# Side-chain replacements in a minibinder against ribosome-binding factor A

The site on ribosome-binding factor A from Clostridia poses a mixed chemical problem. Valines, a methionine and a leucine offer a nonpolar surface across its strands and loops, but an arginine-rich helix and acidic loops lie around them. A binder has to cover the greasy middle without stranding the charges at its rim.

Target sequence: MKIRSFMAKYRLQRINDEIVREMTRILRQVKDPRVTSYMTVVTGCDISPDFKYAKIYYSFLDPADETEAALIRAEIKKGLISAHGFIRRELAAGLNLRVTPELTFVADTSAEYGSHVDAVLKQIKAEDEARPKPAADEAEPAE

Starting minibinder, 69 residues: QRFYFKFRRGYNVYIPLSDDKLIRLYLLPDGNVKVVVYEYDGKSEKVLKEYEVPAKYVFALVKKLIKEQ

Co-folded model of the target and the binder:
Amino acid sequence: MKIRSFMAKYRLQRINDEIVREMTRILRQVKDPRVTSYMTVVTGCDISPDFKYAKIYYSFLDPADETEAALIRAEIKKGLISAHGFIRRELAAGLNLRVTPELTFVADTSAEYGSHVDAVLKQIKAEDEARPKPAADEAEPAE
Amino acid sequence: QRFYFKFRRGYNVYIPLSDDKLIRLYLLPDGNVKVVVYEYDGKSEKVLKEYEVPAKYVFALVKKLIKEQ
Repeated sequence: MKIRSFMAKYRLQRINDEIVREMTRILRQVKDPRVTSYMTVVTGCDISPDFKYAKIYYSFLDPADETEAALIRAEIKKGLISAHGFIRRELAAGLNLRVTPELTFVADTSAEYGSHVDAVLKQIKAEDEARPKPAADEAEPAE
Repeated sequence: QRFYFKFRRGYNVYIPLSDDKLIRLYLLPDGNVKVVVYEYDGKSEKVLKEYEVPAKYVFALVKKLIKEQ
């Protein structure tokens, strides 16, 4: 019982990882400028246990402020949706699954890297000491 | 104020480079980002190039690597 439950969870994690890598390869073939104008990344996948549905989490590497980031996420989503048929067809060709899942593209707000969490933390820390510095900014966001 | 992608310990980020090449990005304990260019055929990986850079230089490095294709 426990062994089979562990093995089932392990298989879903492996499938999610495989989908992320395959999506990365497929993204290179997407020509829509709303996707290609940015360094778009797939950060995760959450496939349903019956394999009918998969959430594809995405983000981007380009530097941006909070307002720009919201606009970029919306543009990337529009481009991914526009290319949905192509992406799904390529994913079906590249995966060893009995059924190709329907894809939903979800902006990965957790990968906005504490811009969401940082907003809360900055409010707390701005009252005492921690604040980004122009010179320290070169190291701070990575630290 | 500029924000950029914040790498997390234990997470990989992948960037497409060519038909069979990917870039794998991940955070190192010292705060630098490991950047690995590799060939991936769906089953095996072959490392071609490796870099270690502060996170703030990752975007510029990846952009350069893409342009070199």

At the start, the binder's first strand lay against target Val41 and Thr24, its N-terminal loop reached target Pro63 and Ala64, and its helix covered target Met39. Each candidate was made from the running best and compared with it; replacements always refer to the binder. All structures and outcomes here were computed, not measured, and real binding may differ.

## p.Phe5Met + p.Phe59Tyr

This candidate underperformed in silico. Binder Phe5 had rested on target Thr43, Ser59 and Leu61, and binder Phe59 on target Met39 and Leu61 through Pro63. With one ring removed and the other hydroxylated, no reliable pose emerged, so the cause remained unclear.

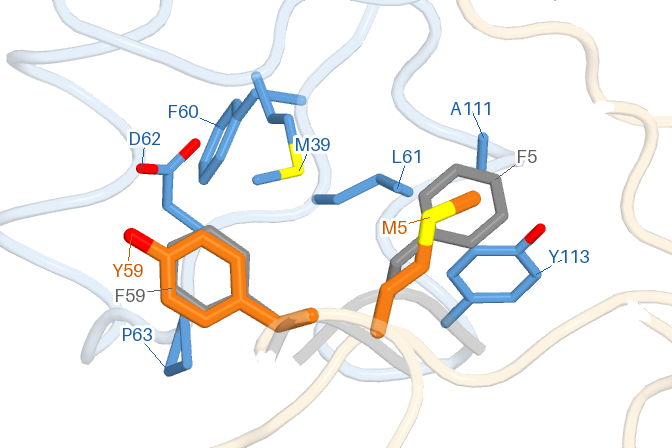
p.Phe5Met + p.Phe59Tyr overlaid on the earlier pose near target Met39 and Leu61, with old side chains gray, new ones orange and target residues blue. Here and below, any dashes link polar atoms that lie close in one sampled model; the text counts only contacts that most of the models share.

## p.Tyr4Val + p.Phe59Leu

Predicted binding was weaker with this pair. Binder Tyr4 and Phe59 had both leaned on target Pro63, and aromatic rings often stack well against proline. Losing both may have loosened that corner, although the new complex was too uncertain to tell.

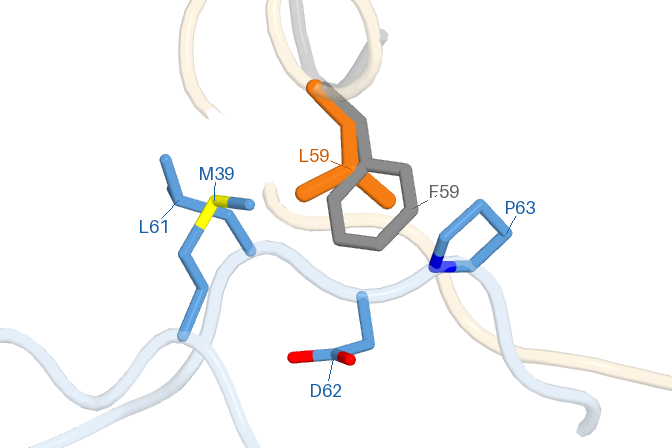
p.Phe59Leu overlaid on the earlier pose beside target Met39, Leu61, Asp62 and Pro63.

## p.Leu22Ile + p.Gly31Tyr

These replacements came out far behind in the prediction, with no dependable placement. Binder Leu22 had only grazed target Thr24 and Arg25, and binder Gly31 had no steady partner. Such marginal contacts did not explain the loss; strain in the binder's own sheet was one possibility.

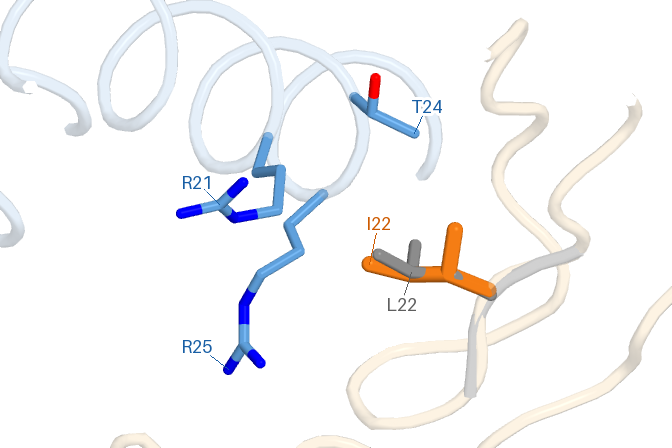
p.Leu22Ile overlaid on the earlier pose near target Arg21, Thr24 and Arg25.

## p.Tyr11Arg + p.Val13Ala

Computed binding went up sharply, and this candidate became the running best. Binder Tyr11 had made no steady contact, whereas Arg11 formed a salt bridge with target Asp108. Binder Ala13 still met target Val41, as valine had, and neighbouring Tyr14 gained a backbone hydrogen bond with target Val42. Binder Arg8 also reached target Ser110, while binder Ile15 traded target Leu61 for Met39. The smaller side chain plausibly let the strands approach, but its share could not be separated from that of the new charge pair.

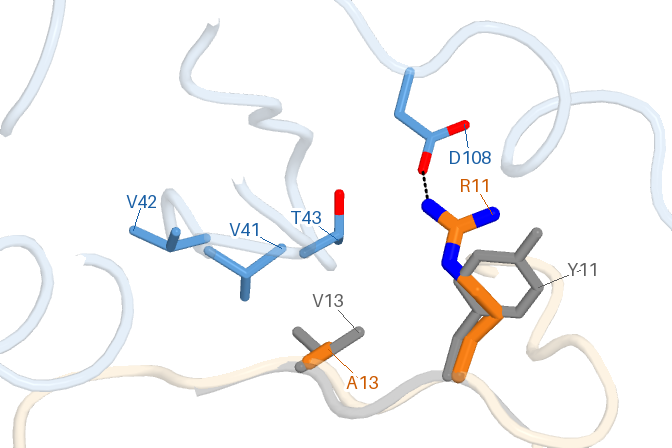
p.Tyr11Arg + p.Val13Ala near target Val41, Val42 and Asp108, with the old binder overlaid on the new pose.

## p.Phe5Leu + p.Ala55Gln + p.Phe59Tyr

The triple replacement underperformed badly in silico. Binder Phe5 had spanned target Ser59, Leu61 and Ala111, but leucine merely brushed Leu61. Binder Tyr59 kept the old ring's partners, and Gln55 added only a faint touch on target Asp118. The pose shifted, and the thinner packing at position 5 was the most visible suspect.

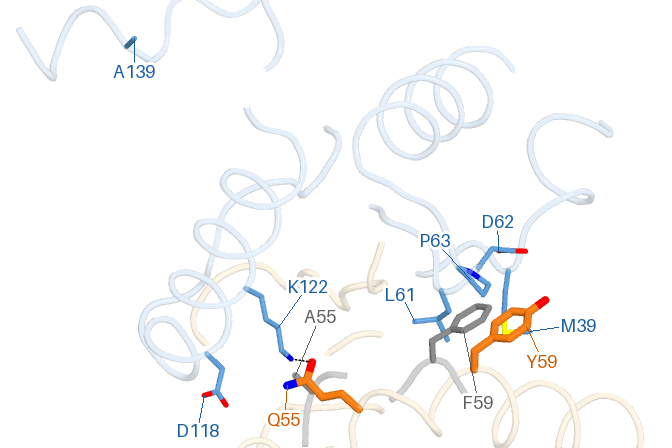
p.Phe59Tyr + p.Ala55Gln with target Met39, Leu61, Pro63 and Asp118.

## p.Ala13Val + p.Lys63Arg

Predicted binding was much weaker here. The restored binder Val13 still touched target Val41, but the backbone hydrogen bond from binder Tyr14 to target Val42 disappeared, supporting the idea that a branched side chain held the strands apart. Binder Arg63 also lost most of the lysine's contact with target Met39, so both changes may have contributed.

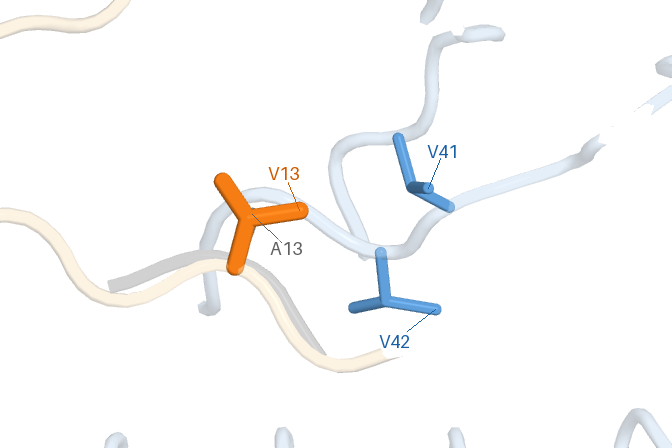
p.Ala13Val beside target Val41 and Val42, with the old binder overlaid on the new pose.

## p.Lys6Arg + p.Leu25Gln

This candidate fell far behind in the prediction and could not be placed with confidence. Binder Lys6 had lain against target Ala111 and Gly114, and binder Leu25 against target Leu61. A polar amide would be a poor partner for that leucine, though its effect was not isolated.

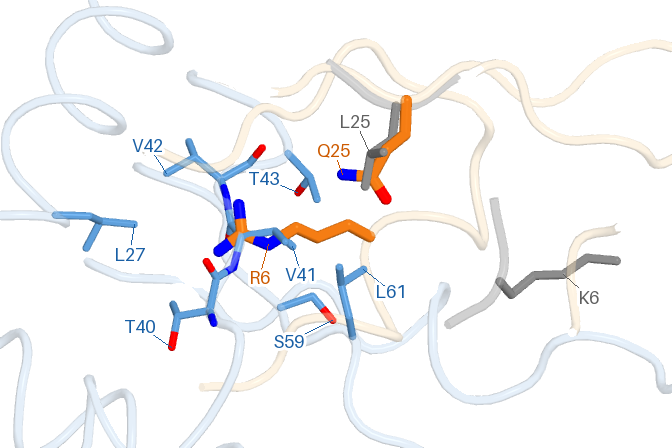
p.Lys6Arg + p.Leu25Gln overlaid on the earlier pose near target Val41, Ser59 and Leu61.

## p.Tyr14Glu + p.Tyr38Glu

With the two glutamates, computed binding dropped steeply and no credible pose remained. Binder Tyr14 had covered target Val20 and Thr24, while binder Tyr38 lay at the fringe of target Arg21. Even near an arginine, a carboxylate at position 14 would probably be costly to bury against valine.

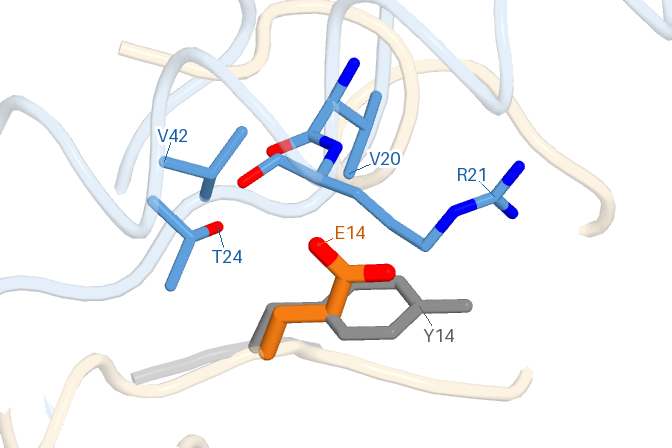
p.Tyr14Glu overlaid on the earlier pose beside target Val20, Arg21, Thr24 and Val42.

## p.Gln1Val + p.Phe3Met

The pair underperformed in silico. Binder position 1 stayed peripheral, and Met3 kept the phenylalanine's backbone hydrogen bond with target Ala64 and its packing on target Asp65 and Glu66. Between them, however, binder Arg2 lost its salt bridge with target Glu68 and its hydrogen bond to the backbone of target Pro63, suggesting an indirect cost.

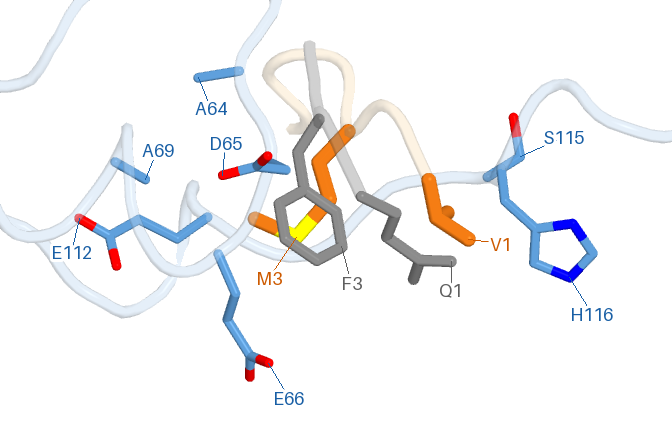
p.Phe3Met + p.Gln1Val with target Ala64, Asp65 and Glu66.

## p.Phe3Trp + p.Phe5Leu + p.Val62Ala

Predicted binding was far weaker for this combination. Binder Trp3 kept the backbone bond to target Ala64, but its ring left target Asp65 and Glu66 for Ala111 and Gly114. Binder Leu5 again made only glancing contacts, and Ala62 held target Met39 while losing Leu61. The pose moved, and new contacts from binder Lys6 and Phe7 apparently did not compensate.

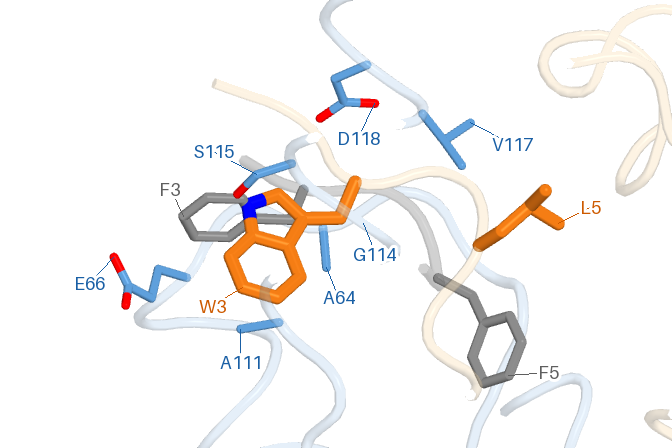
p.Phe3Trp + p.Phe5Leu with target Ala64, Glu66, Ala111 and Gly114.

## p.Asn32Glu + p.Phe59Leu

This candidate came out about level in the prediction and was not kept. Binder position 32 had no steady contact before or after. Binder Leu59 retained target Met39 and Leu61 but gave up Asp62 and Pro63, while binder Ile66 picked up target Met39. In this setting, covering the two nonpolar residues seemed to suffice.

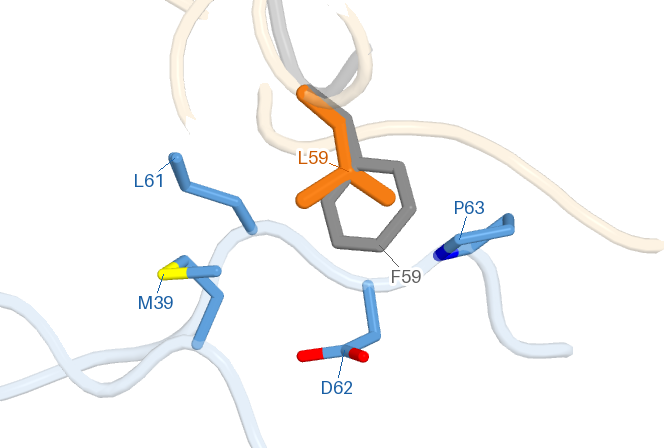
p.Phe59Leu near target Met39, Leu61, Asp62 and Pro63, with the old binder overlaid on the new pose.

## p.Phe3Pro + p.Tyr14Leu + p.Ile15Met

These replacements outperformed the running best in silico and were carried forward together. Binder Pro3 kept the backbone bond to target Ala64 and packed on Ala64 and Asp65, perhaps stiffening the loop. Binder Leu14 preserved the tyrosine's contacts, including the bond to target Val42, and added target Arg21. Binder Met15 lay on target Met39 and Val41, as isoleucine had. A snugger nonpolar fit was plausible, but no single replacement could be credited.

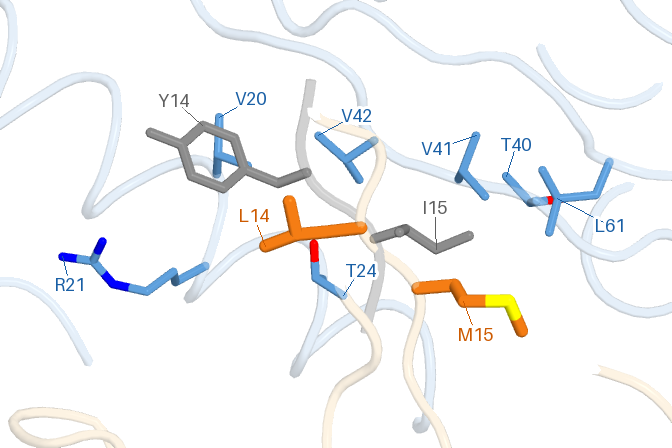
p.Tyr14Leu + p.Ile15Met with target Val20, Arg21, Thr24, Val41 and Val42.

## p.Arg24Glu + p.Glu45Phe

Computed binding went down substantially. Binder Glu45 had formed a salt bridge with target Arg21, whereas phenylalanine found no steady partner, and binder Tyr40 lost its hydrogen bond to target Glu22. These polar losses offered a likely explanation, although the charge reversal at binder position 24, away from the target, could also have mattered.

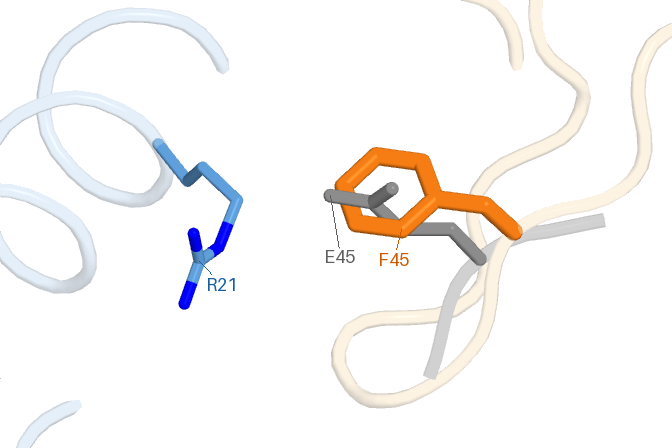
p.Glu45Phe beside target Arg21.

## p.Pro16Ser + p.Gly42Thr

The candidate finished far behind in the prediction, its binding mode unresolved. Binder Pro16 had nestled against target Leu27 and Arg28, and binder Gly42 had skimmed target Glu22 and Arg25. Serine offers less nonpolar surface and rigidity than proline, and threonine can strain a glycine loop; either could have been responsible.

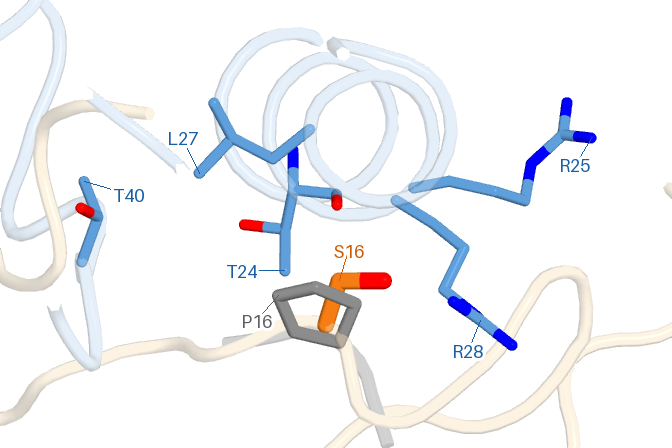
p.Pro16Ser overlaid on the earlier pose near target Thr24, Leu27 and Arg28.

## p.Pro16Gln + p.Lys63Met

This pair underperformed by a wide margin in silico. Binder Gln16 kept target Arg28 but lost Leu27, while Met63 stayed on target Met39 as lysine had. The pose shifted, and binder Leu22 and Tyr40 lost contacts with target Thr24, Glu22 and Arg25. Proline may have helped seat the binder against that helix.

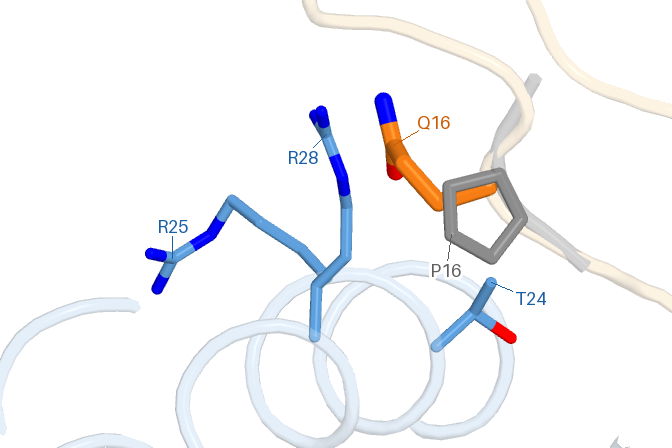
p.Pro16Gln near target Thr24, Arg25 and Arg28, with the old binder overlaid on the new pose.

## p.Lys6Arg + p.Val62Ile

Predicted binding was weaker after these conservative changes. Binder Lys6 had hardly reached target Ala111, whereas Arg6 made a backbone hydrogen bond with it and packed on target Gly114. Binder Ile62 remained on target Met39. The pose shifted, but the contacts themselves did not account for the decline.

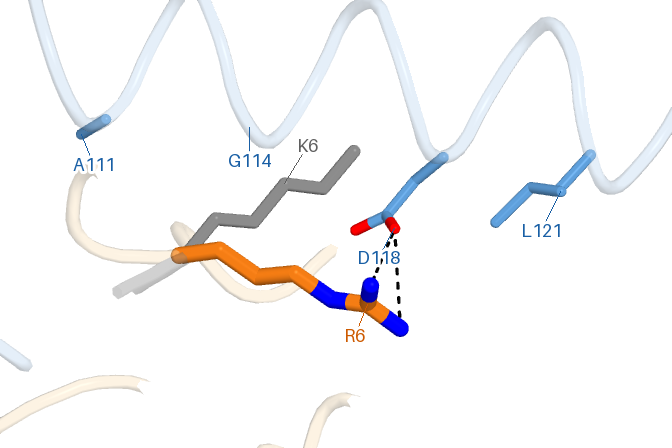
p.Lys6Arg with target Ala111, Gly114, Asp118 and Leu121.

## p.Phe7Lys + p.Leu14Asn + p.Lys63Arg

Computed binding fell heavily, leaving no trustworthy pose. Binder Phe7 had lightly touched target Leu61, Leu14 had covered target Val20, Arg21 and Thr24, and Lys63 had rested on target Met39. Asparagine, like glutamate earlier, put a strongly polar group at position 14, a plausible cause that was again not isolated.

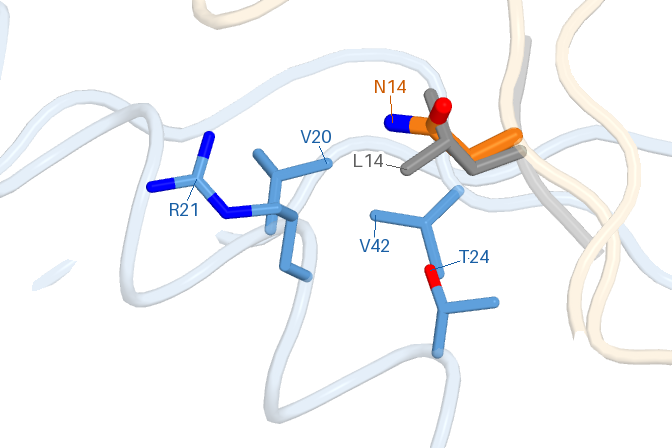
p.Leu14Asn overlaid on the earlier pose beside target Val20, Arg21, Thr24 and Val42.

## p.Pro3Ile + p.Phe59Asn

This candidate came out behind in the prediction. Binder Ile3 kept the proline's contacts and added target Glu66. Binder Asn59, however, retained only target Pro63, abandoning Met39, Leu61 and Asp62, and the pose moved. A short amide probably could not cover the patch as phenylalanine or leucine had.

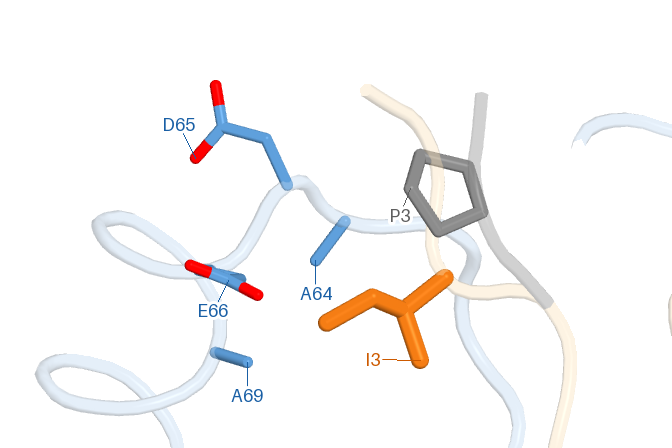
p.Pro3Ile with target Ala64, Asp65, Glu66 and Ala69.

## p.Leu25Met + p.Phe59Tyr

Predicted binding was stronger, and the pair was kept. Binder Met25 stayed on target Leu61, while Tyr59 preserved the phenylalanine's packing and added a hydrogen bond to target Asp62. Binder Val62 and Ile66 regained target Leu61 and Met39, respectively. Tyr59 had also appeared in two losing candidates, both lacking Phe5, so any benefit from it may depend on its surroundings.

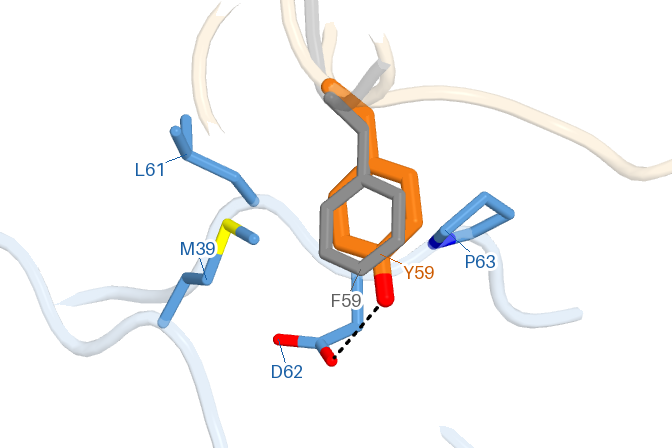
p.Phe59Tyr with target Met39, Leu61, Asp62 and Pro63.

## What this target wants from a binder

That last candidate was the best overall, far ahead of the start in the prediction and with a confidently modelled interface. It carried p.Phe3Pro + p.Tyr11Arg + p.Val13Ala + p.Tyr14Leu + p.Ile15Met + p.Leu25Met + p.Phe59Tyr.

Final sequence: QRPYFKFRRGRNALMPLSDDKLIRMYLLPDGNVKVVVYEYDGKSEKVLKEYEVPAKYVYALVKKLIKEQ

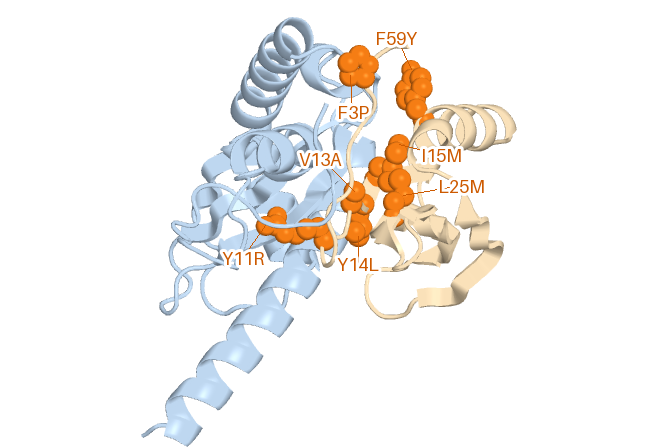
The final complex, with the target pale blue, the binder pale orange and side chains that differ from the start as orange spheres.

The predictions favored a closely seated first strand: a small residue at binder position 13 over target Val41, a nonpolar one at 14 with its backbone bonded to target Val42, and Pro16 against target Leu27 and Arg28. They also favored covering target Met39 and Leu61 with binder Phe5, nonpolar side chains at 15, 25, 62 and 66, and a sizeable hydrophobic residue at 59, where tyrosine could also bond to target Asp62.

At the rim, the preferred design paired binder Arg2, Arg11, Asp19 and Glu45 with target Glu68, Asp108, Arg28 and Arg21, respectively, and bonded the backbone at position 3 to target Ala64.

Since replacements always came in groups, the cautions are inferences. The predictions disfavored candidates with branching at binder position 13, with strongly polar side chains at 14, 16, 25 or 59, or without Phe5 or Glu45.